# Fitting an antibody to a DUF503 surface

A surface rich in charges and exposed backbone poses a chemical problem: each polar group that a binder covers gives up water and needs a partner in return. The site considered here, on a DUF503 domain-containing protein from Proteiniclasticum sediminis, mixes such groups with aromatic and aliphatic side chains. The binder is an antibody Fv. None of these designs has been made or assayed, so all structures and outcomes are computed.

Target sequence: MIYAGVARIGLRAAYVRSLKEKRSIVLSLKTKVQHQFKVAVAEVEDLNQHQSIVVAVAAVSNERQRVEETLHHILDYIQDNFDVEIVREEINIEQF

Starting design: VH: QVQLVQSGAEVKKPGASVKVSCKASGYDFDVNIMHWVRQAPGQGLEWIGKIILRNDKTHFNQKFEDRATLTVDRSTSTVYMELSSLRSEDTAVYYCAKDLFDYMEYWGQGTTVTVSS VL: DIQMTQSPSSLSASVGDRVTITCRTSGNVYGLLAWYQQKPGKAPKLLIYNADDLEDAVPSRFSGSGSGTDYTLTISSLQPEDFATYYCQHHDYSTVTFGGGTKVEIK

This is the structural model for those sequences.
Amino acid sequence: MIYAGVARIGLRAAYVRSLKEKRSIVLSLKTKVQHQFKVAVAEVEDLNQHQSIVVAVAAVSNERQRVEETLHHILDYIQDNFDVEIVREEINIEQF
Amino acid sequence: QVQLVQSGAEVKKPGASVKVSCKASGYDFDVNIMHWVRQAPGQGLEWIGKIILRNDKTHFNQKFEDRATLTVDRSTSTVYMELSSLRSEDTAVYYCAKDLFDYMEYWGQGTTVTVSS
Amino acid sequence: DIQMTQSPSSLSASVGDRVTITCRTSGNVYGLLAWYQQKPGKAPKLLIYNADDLEDAVPSRFSGSGSGTDYTLTISSLQPEDFATYYCQHHDYSTVTFGGGTKVEIK
Repeated sequence: MIYAGVARIGLRAAYVRSLKEKRSIVLSLKTKVQHQFKVAVAEVEDLNQHQSIVVAVAAVSNERQRVEETLHHILDYIQDNFDVEIVREEINIEQF
Repeated sequence: QVQLVQSGAEVKKPGASVKVSCKASGYDFDVNIMHWVRQAPGQGLEWIGKIILRNDKTHFNQKFEDRATLTVDRSTSTVYMELSSLRSEDTAVYYCAKDLFDYMEYWGQGTTVTVSS
Repeated sequence: DIQMTQSPSSLSASVGDRVTITCRTSGNVYGLLAWYQQKPGKAPKLLIYNADDLEDAVPSRFSGSGSGTDYTLTISSLQPEDFATYYCQHHDYSTVTFGGGTKVEIK
């Protein structure tokens, strides 16, 4: 059984004043999420918006519950460690 | 134009507590992370902890978890660091520092805390 | 937690010398590493972030490099005002670690 989950996560970083500053926080967030949780991460929307960050996260497991737990742990990690507001989350888990 | 202004020097006896303030200006205080770092005489930098101002979540260096407390007064844009059960080894300069994307771009002037009998 | 080892702990050099300071980490920090300069009696000053990005108003004689567990701060032509102690720093997932520092003295 193969389960793959994708989360689309919208973040607001109200303190960010430029695209240069946004790219720095996006680099940190992507790097830490990717390597701590062993998932794929990409910025997918609002690339030209300095206070809005939209990332996609993909996780895979042989159990649906493990995919779900991983995606929720990532949301908690972001909330607890970055000065951002989570303004959207869309989670889709599929069996393959 | 970001400014962090800390409270004045403190002299304490072993076993006491100290509370150092850090007043912030020049940015949106409520959407930031504040770090505390100390430096004993002739020693390196030692991270104490941080507070995320949006939700009051704190993280500490394990060494300080039992003795350090970080609090915030949003009405005055001030963060407080309290260290209890002071020992002579706690003699140091204490800095607040504003987070900038995992790094500390703006620092307070430092507060000297001296612990002596 | 990630451990940070700086070397050397101190060095002496002449004005105009190229100075190299290293920071080794106990695990991969993926380039999420900063360098600070601290002069006596002053707060630290951020020089370099994300391993090789220069902070605004920092002279171009300062540069950073490295990847994985090995990072380097280079001063290409040491100036008298570069007498200071230099620290590396990494913000791990929830916590911050500083290196032990490198004191640079001008001969």

Numbering runs sequentially along each chain and follows no antibody scheme. Binder residues are marked VH or VL, and numbered residues without that mark belong to the target. Each candidate is built from, and compared with, the incumbent, the best design so far.

## The heavy-chain loops and CDR-L3

Q: What happens when VH Val31 to Tyr is combined with VH Phe101 to His?

A: The pair is predicted to boost binding, and this candidate becomes the incumbent. In CDR-H1, valine touches target Tyr15, while the larger tyrosine also reaches Ala14. In CDR-H3, histidine keeps phenylalanine's packing against Ser24 and Ile25 but leaves Tyr15, which VH Leu100 now contacts. Fuller coverage of that target loop may help, though neither mutation can be credited alone.

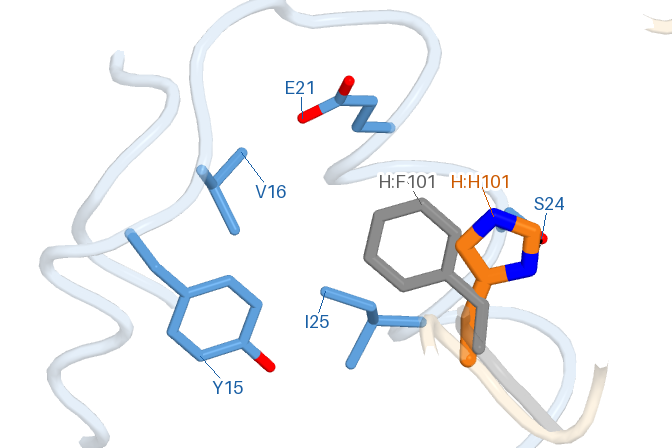
VH Phe101 to His near target Tyr15, Ser24 and Ile25, with the old side chain gray, the new one orange and target residues blue. Only one of the repeated predictions is pictured each time, with dashes for its possible hydrogen bonds; the discussion ignores those that don't recur across predictions.

Q: How does VH His101 to Ser fare alongside VL Tyr93 to His?

A: This candidate is expected to be a weaker binder. Serine keeps the local packing and hydrogen-bonds to Ser24. In CDR-L3, however, tyrosine lies against Lys32, Gln36 and Tyr77 and makes a backbone hydrogen bond to Tyr77, whereas histidine retains only the Tyr77 packing. Neighbouring bonds to Lys32 also disappear, and these losses plausibly outweigh the gain.

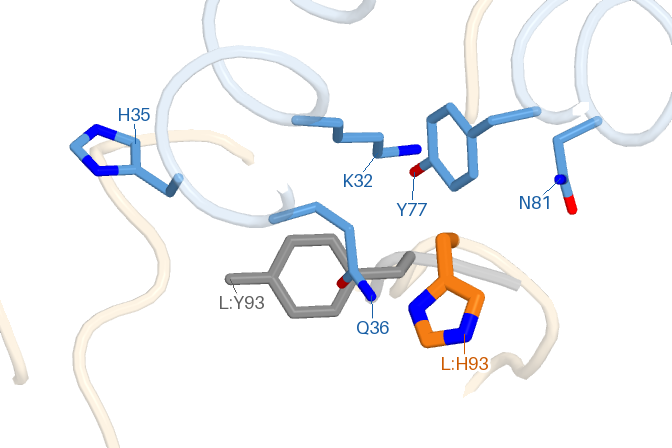
VL Tyr93 to His beside target Lys32, Gln36 and Tyr77.

Q: What about VH Tyr31 to Phe with VH His59 to Arg?

A: Together they are predicted to diminish binding. Phenylalanine holds Tyr15 but loses Ala14. In CDR-H2, arginine trades histidine's hydrogen bonds to Asn81 and the Asp80 backbone for a salt bridge with Asp80, and VL Ser94 also lets go of Asn81. An extra charge pair may be poor compensation for several directional bonds.

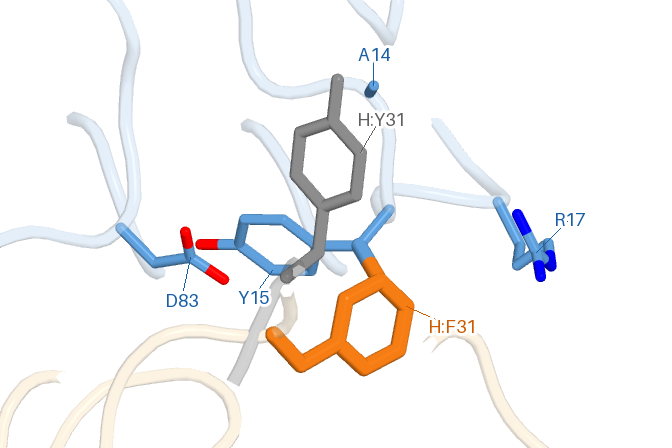
VH Tyr31 to Phe beside target Ala14 and Tyr15.

Q: Within CDR-H3, what do VH Leu100 to Tyr and VH Glu105 to Asp do?

A: They are predicted to diminish binding sharply. Leucine packs against Tyr15 and Glu21; tyrosine hydrogen-bonds to Glu21 but abandons Tyr15. The shorter aspartate loses glutamate's faint contact with Arg17. CDR-H1 contacts with Ala14 and Asp83 go too, suggesting a disturbance beyond the mutated loop.

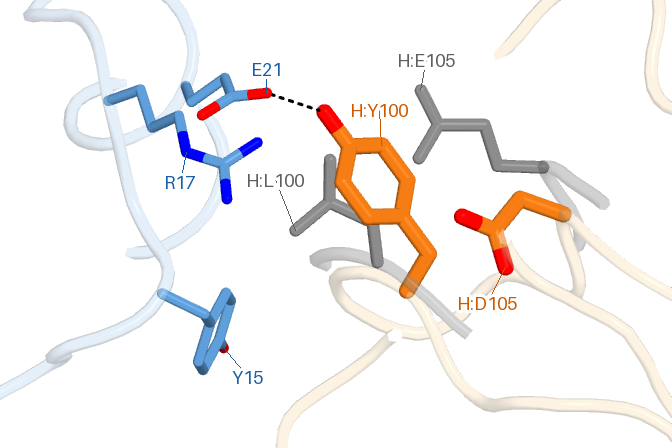
VH Leu100 to Tyr and VH Glu105 to Asp, with target Tyr15, Arg17 and Glu21.

## Around the target's lysines

Q: What follows from VL Leu54 to Phe plus VL Asp92 to Val?

A: A weaker binder is expected. In CDR-L2, a glancing contact with Lys20 becomes a backbone hydrogen bond. In CDR-L3 the reverse happens at Lys32, and adjacent VL Tyr93 loses its Lys32 packing and its bond to Tyr77. Replacing an acid with a branched hydrophobe may unsettle this loop beside the lysine.

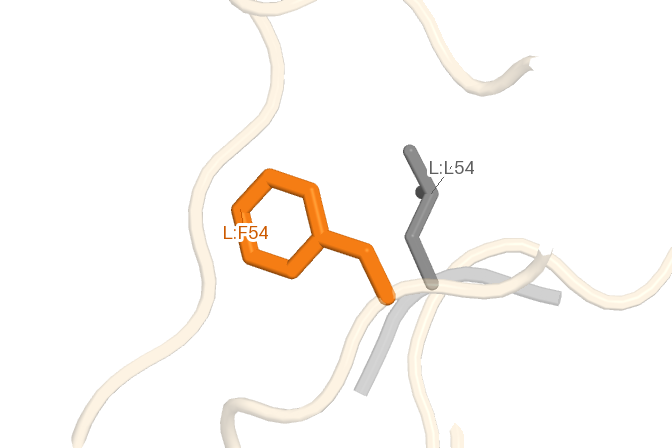
VL Leu54 to Phe, with no target residue near enough to be drawn.

## Facing Asp80 to Asp83 and the Tyr15 loop

Q: What does VH Ile33 to His do by itself?

A: It is predicted to diminish binding greatly. Isoleucine in CDR-H1 rests against Asp83, but with histidine the complex cannot be modelled reliably, so there are no new contacts to interpret. One possibility is that a rigid ring does not fit here.

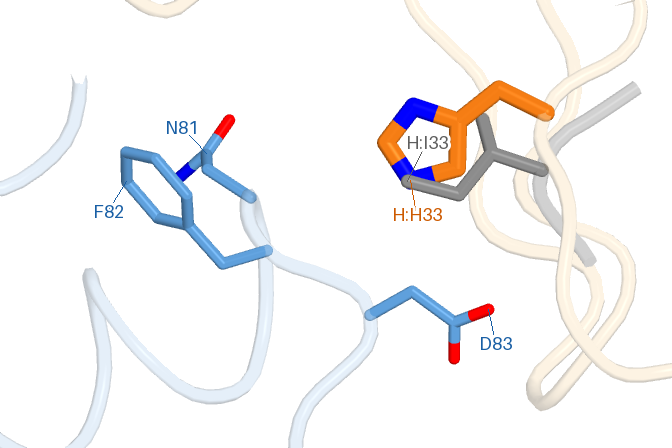
VH Ile33 to His near target Asn81, Phe82 and Asp83.

Q: How do VH His59 to Gln and VH Leu100 to Trp compare with the incumbent?

A: The candidate is expected to bind more weakly. Glutamine only brushes Asp80 and Asn81, where histidine bonds to both. Tryptophan, like tyrosine before it, gains a hydrogen bond to Glu21 and loses Tyr15. Both losses echo earlier candidates, and either could be responsible.

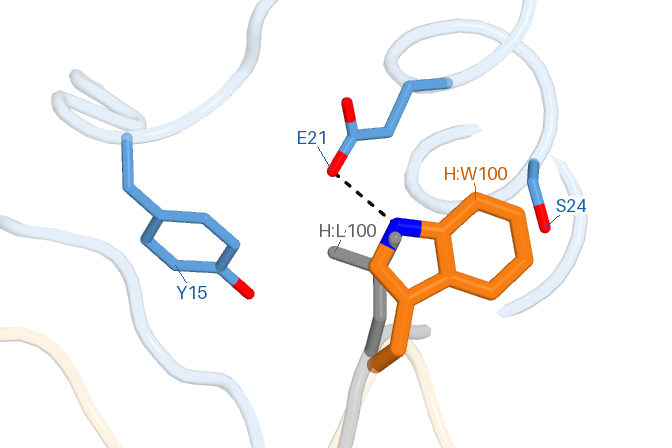
VH Leu100 to Trp near target Tyr15, Glu21 and Ser24.

Q: What comes of VH Ile52 to Leu with VH Asp99 to Glu?

A: The result is expected to be a stronger binder, and both mutations join the incumbent. In CDR-H2, isoleucine at this stage touches Asn81, while leucine spans Asp80 and Asn81. Branching farther from the backbone may let it fit this helix end better. Neither acid at VH position 99 contacts the target steadily, although an indirect contribution is possible.

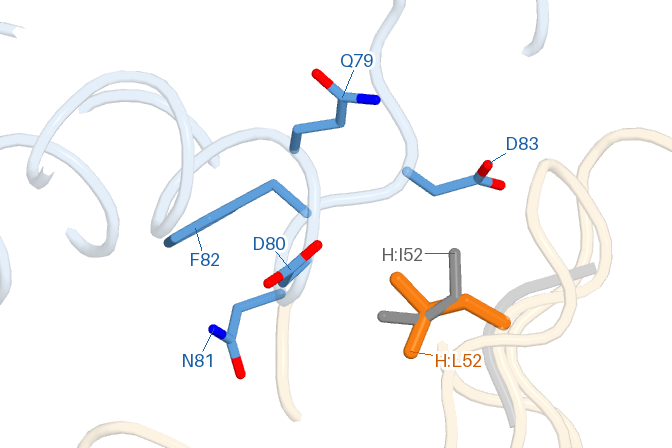
VH Ile52 to Leu beside target Asp80, Asn81 and Phe82.

Q: And VH Leu100 to Met?

A: Predicted binding is essentially unchanged, so leucine stays. Both side chains lie against Tyr15, which suggests that a flexible nonpolar chain of similar size can do the same job.

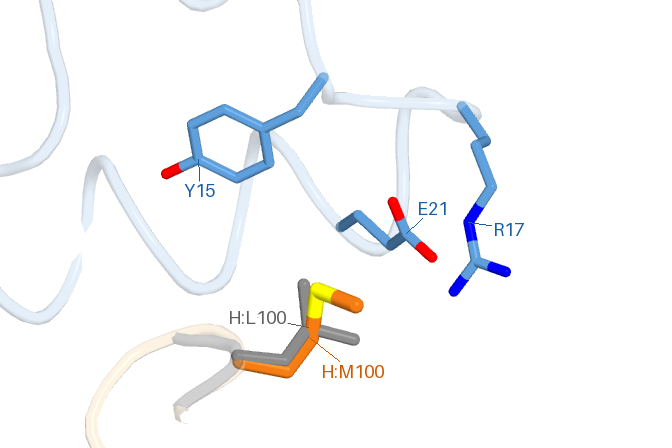
VH Leu100 to Met with target Tyr15, Arg17 and Glu21.

## CDR-L1 and CDR-H2 on the target's helices

Q: What is the effect of VL Tyr30 to Ala?

A: A much weaker binder is expected. The CDR-L1 tyrosine covers Thr31 and His35, a helical turn apart, whereas alanine scarcely reaches Thr31. The backbone bond from VL Asp92 to Lys32 also goes. A methyl group seems too small to bridge this stretch.

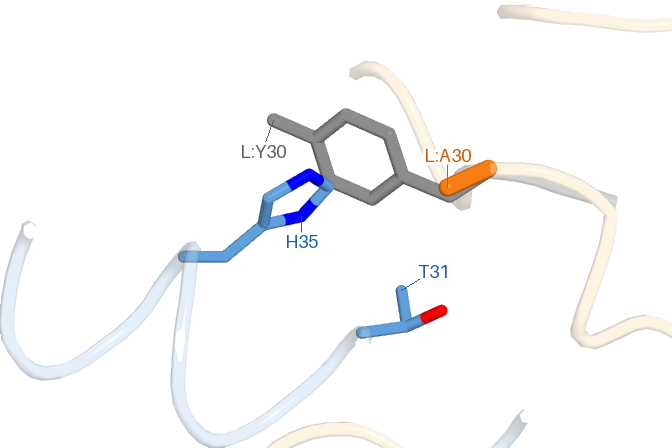
VL Tyr30 to Ala opposite target Thr31 and His35.

Q: What if the mutations are VL Tyr30 to Phe and VH Asp30 to Asn?

A: Binding is predicted to stay about level, and the incumbent remains. Phenylalanine preserves the packing against Thr31 and His35, so the tyrosine hydroxyl appears dispensable. VH position 30 only grazes Asp83, whether as acid or amide.

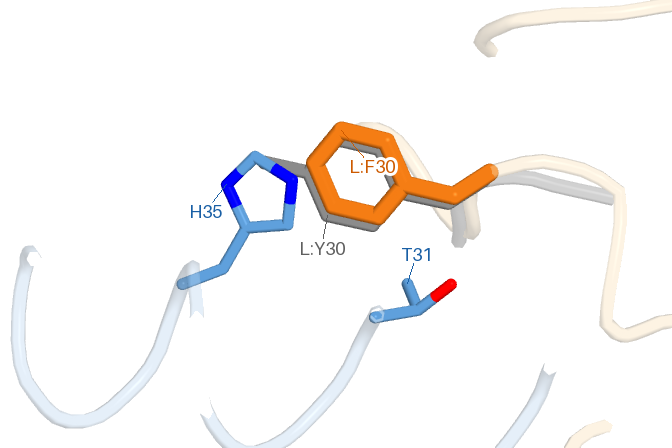
VL Tyr30 to Phe opposite target Thr31 and His35.

Q: How does the interface respond to VH Lys50 to Arg?

A: This mutation is predicted to diminish binding. Lysine hardly meets Asn81, and arginine forms a hydrogen bond to it, but VH His59 loses its bond to the Asp80 backbone. The broader guanidinium group may disturb that neighbour. Even a new salt bridge between VL Asp56 and target Lys20 does not make up the difference.

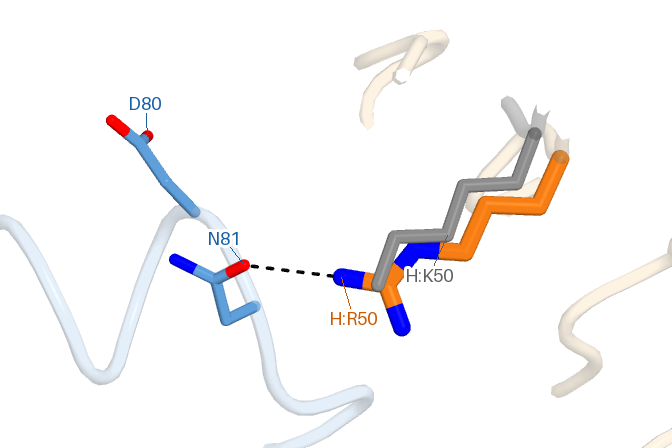
VH Lys50 to Arg near target Asp80 and Asn81.

Q: Where does VH Leu52 to Phe with VL Tyr30 to His lead?

A: The candidate is expected to be a far weaker binder. Phenylalanine shifts the packing from Asp80 and Asn81 to Asn81 and Phe82, while VH Asn55 and VH His59 lose their bonds to the target backbone. The new VL histidine still meets Thr31 and His35. Crowding in CDR-H2 is a reasonable explanation, but the VL mutation may share the cost.

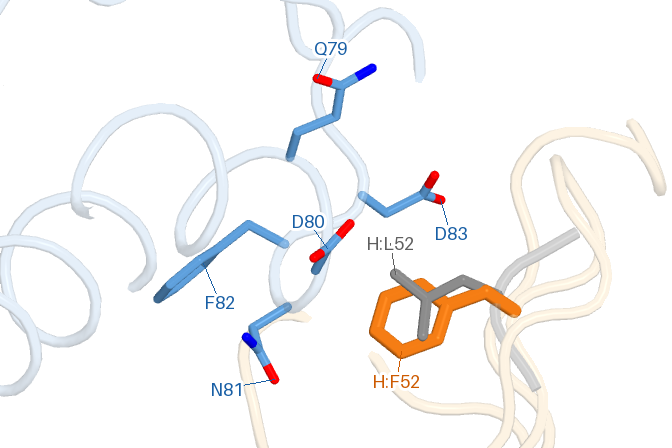
VH Leu52 to Phe beside target Asp80, Asn81 and Phe82.

## Along Asp83, Val84 and Glu85

Q: What do VH Asn32 to Ser and VH Arg54 to Tyr bring?

A: They are predicted to diminish binding. Asparagine's backbone hydrogen bond to Asp83 fades to a marginal contact with serine. Arginine lies along Asp83 and Val84, whereas tyrosine moves to Glu85. Both changes reduce contact with Asp83, which may account for the result.

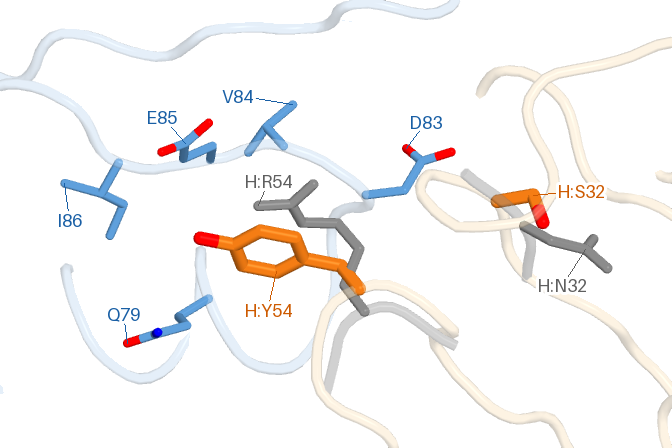
VH Arg54 to Tyr and VH Asn32 to Ser, with target Asp83, Val84 and Glu85.

Q: What happens with VH Ile33 to Ser?

A: It is predicted to boost binding, and serine enters the incumbent. Where isoleucine simply presses against Asp83, serine hydrogen-bonds to it through both backbone and side chain. A small donor probably suits a carboxylate better than a hydrocarbon does. The gain comes even though VH Asn32 loses its bond to Asp83 and VH Glu99 now sits close to that like charge.

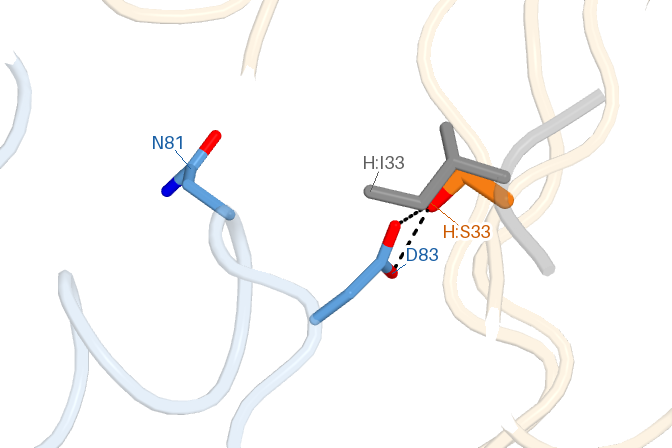
VH Ile33 to Ser beside target Asn81 and Asp83.

Q: What about VH Ser33 to Gly?

A: Glycine is expected to give a much weaker binder. The backbone bond to Asp83 survives, but the side-chain bond is gone and VH Leu52 loses Asp80. This supports a role for the hydroxyl, although glycine's flexibility may also loosen the loop.

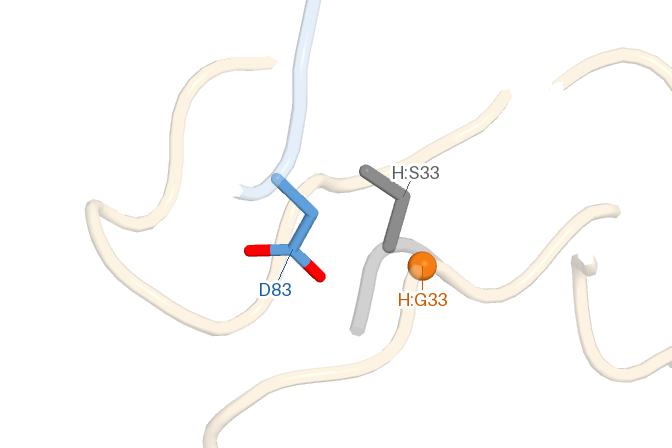
VH Ser33 to Gly beside target Asp83.

Q: Next door, how does VH Asn32 to Lys fare?

A: The mutation is predicted to diminish binding. Both residues touch Tyr15, so the direct contact does not explain it. However, VH Leu100 loses Tyr15 and VH His101 loses its bond to Ser24 while gaining contact with Glu21, hinting that the long lysine displaces CDR-H3.

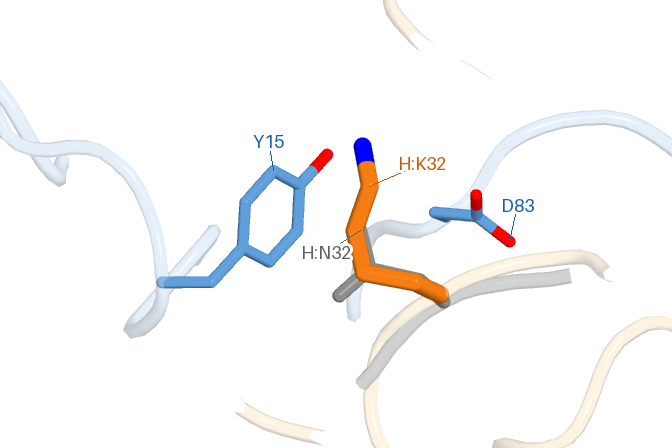
VH Asn32 to Lys near target Tyr15 and Asp83.

Q: What does VH Arg54 to Leu do?

A: Predicted binding is about the same, and arginine is retained. In this incumbent, arginine bonds to the backbone of Gln79, Phe82 and Val84 and packs against Val84 and Glu85. Leucine makes none of those bonds but rests along Asp83, Val84 and Glu85. Its packing and lower desolvation cost may balance the loss.

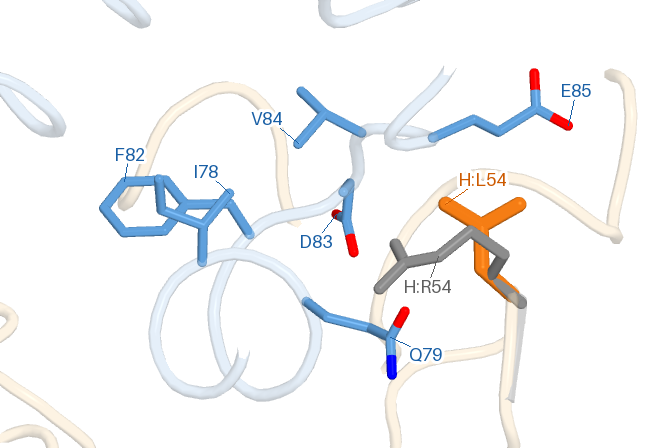
VH Arg54 to Leu with target Gln79, Phe82, Asp83, Val84 and Glu85.

## The whole interface

The best design carries VH Val31 to Tyr, VH Ile33 to Ser, VH Ile52 to Leu, VH Asp99 to Glu and VH Phe101 to His, with VL unchanged. It is expected to be a far stronger binder than the starting design, and its interface is modelled with confidence.

Final design: VH: QVQLVQSGAEVKKPGASVKVSCKASGYDFDYNSMHWVRQAPGQGLEWIGKILLRNDKTHFNQKFEDRATLTVDRSTSTVYMELSSLRSEDTAVYYCAKELHDYMEYWGQGTTVTVSS VL: DIQMTQSPSSLSASVGDRVTITCRTSGNVYGLLAWYQQKPGKAPKLLIYNADDLEDAVPSRFSGSGSGTDYTLTISSLQPEDFATYYCQHHDYSTVTFGGGTKVEIK

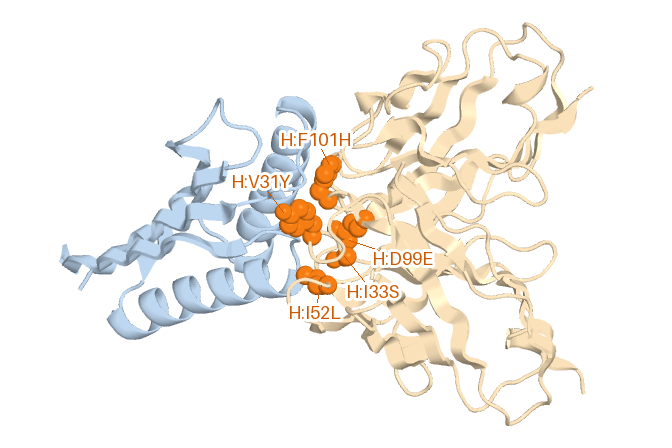
The final complex, with the target pale blue, the binder pale orange and side chains that differ from the start as orange spheres.

Along the target's acidic stretch, the predictions favor a small hydrogen-bond donor at VH position 33, where serine outperforms isoleucine and both glycine and histidine fare badly. They also favor VH Leu52 and VH His59 against Asp80 and Asn81, though that evidence comes from paired mutations. VH position 54 accepts arginine or leucine.

At Ala14 and Tyr15, the favored designs have VH Tyr31, with leucine or methionine at VH position 100 and VH His101 on the neighbouring helix. Farther along that helix, they keep tyrosine or phenylalanine at VL position 30 across Thr31 and His35, and VL Asp92 and VL Tyr93 around Lys32.

The predictions argue against alanine at VL position 30, lysine at VH position 32 and arginine at VH position 50. Less certainly, since those mutations never appear alone, they disfavor aromatic rings at VH positions 52 and 100. On this surface, a new hydrogen bond or salt bridge is best judged together with the neighbouring contacts it displaces.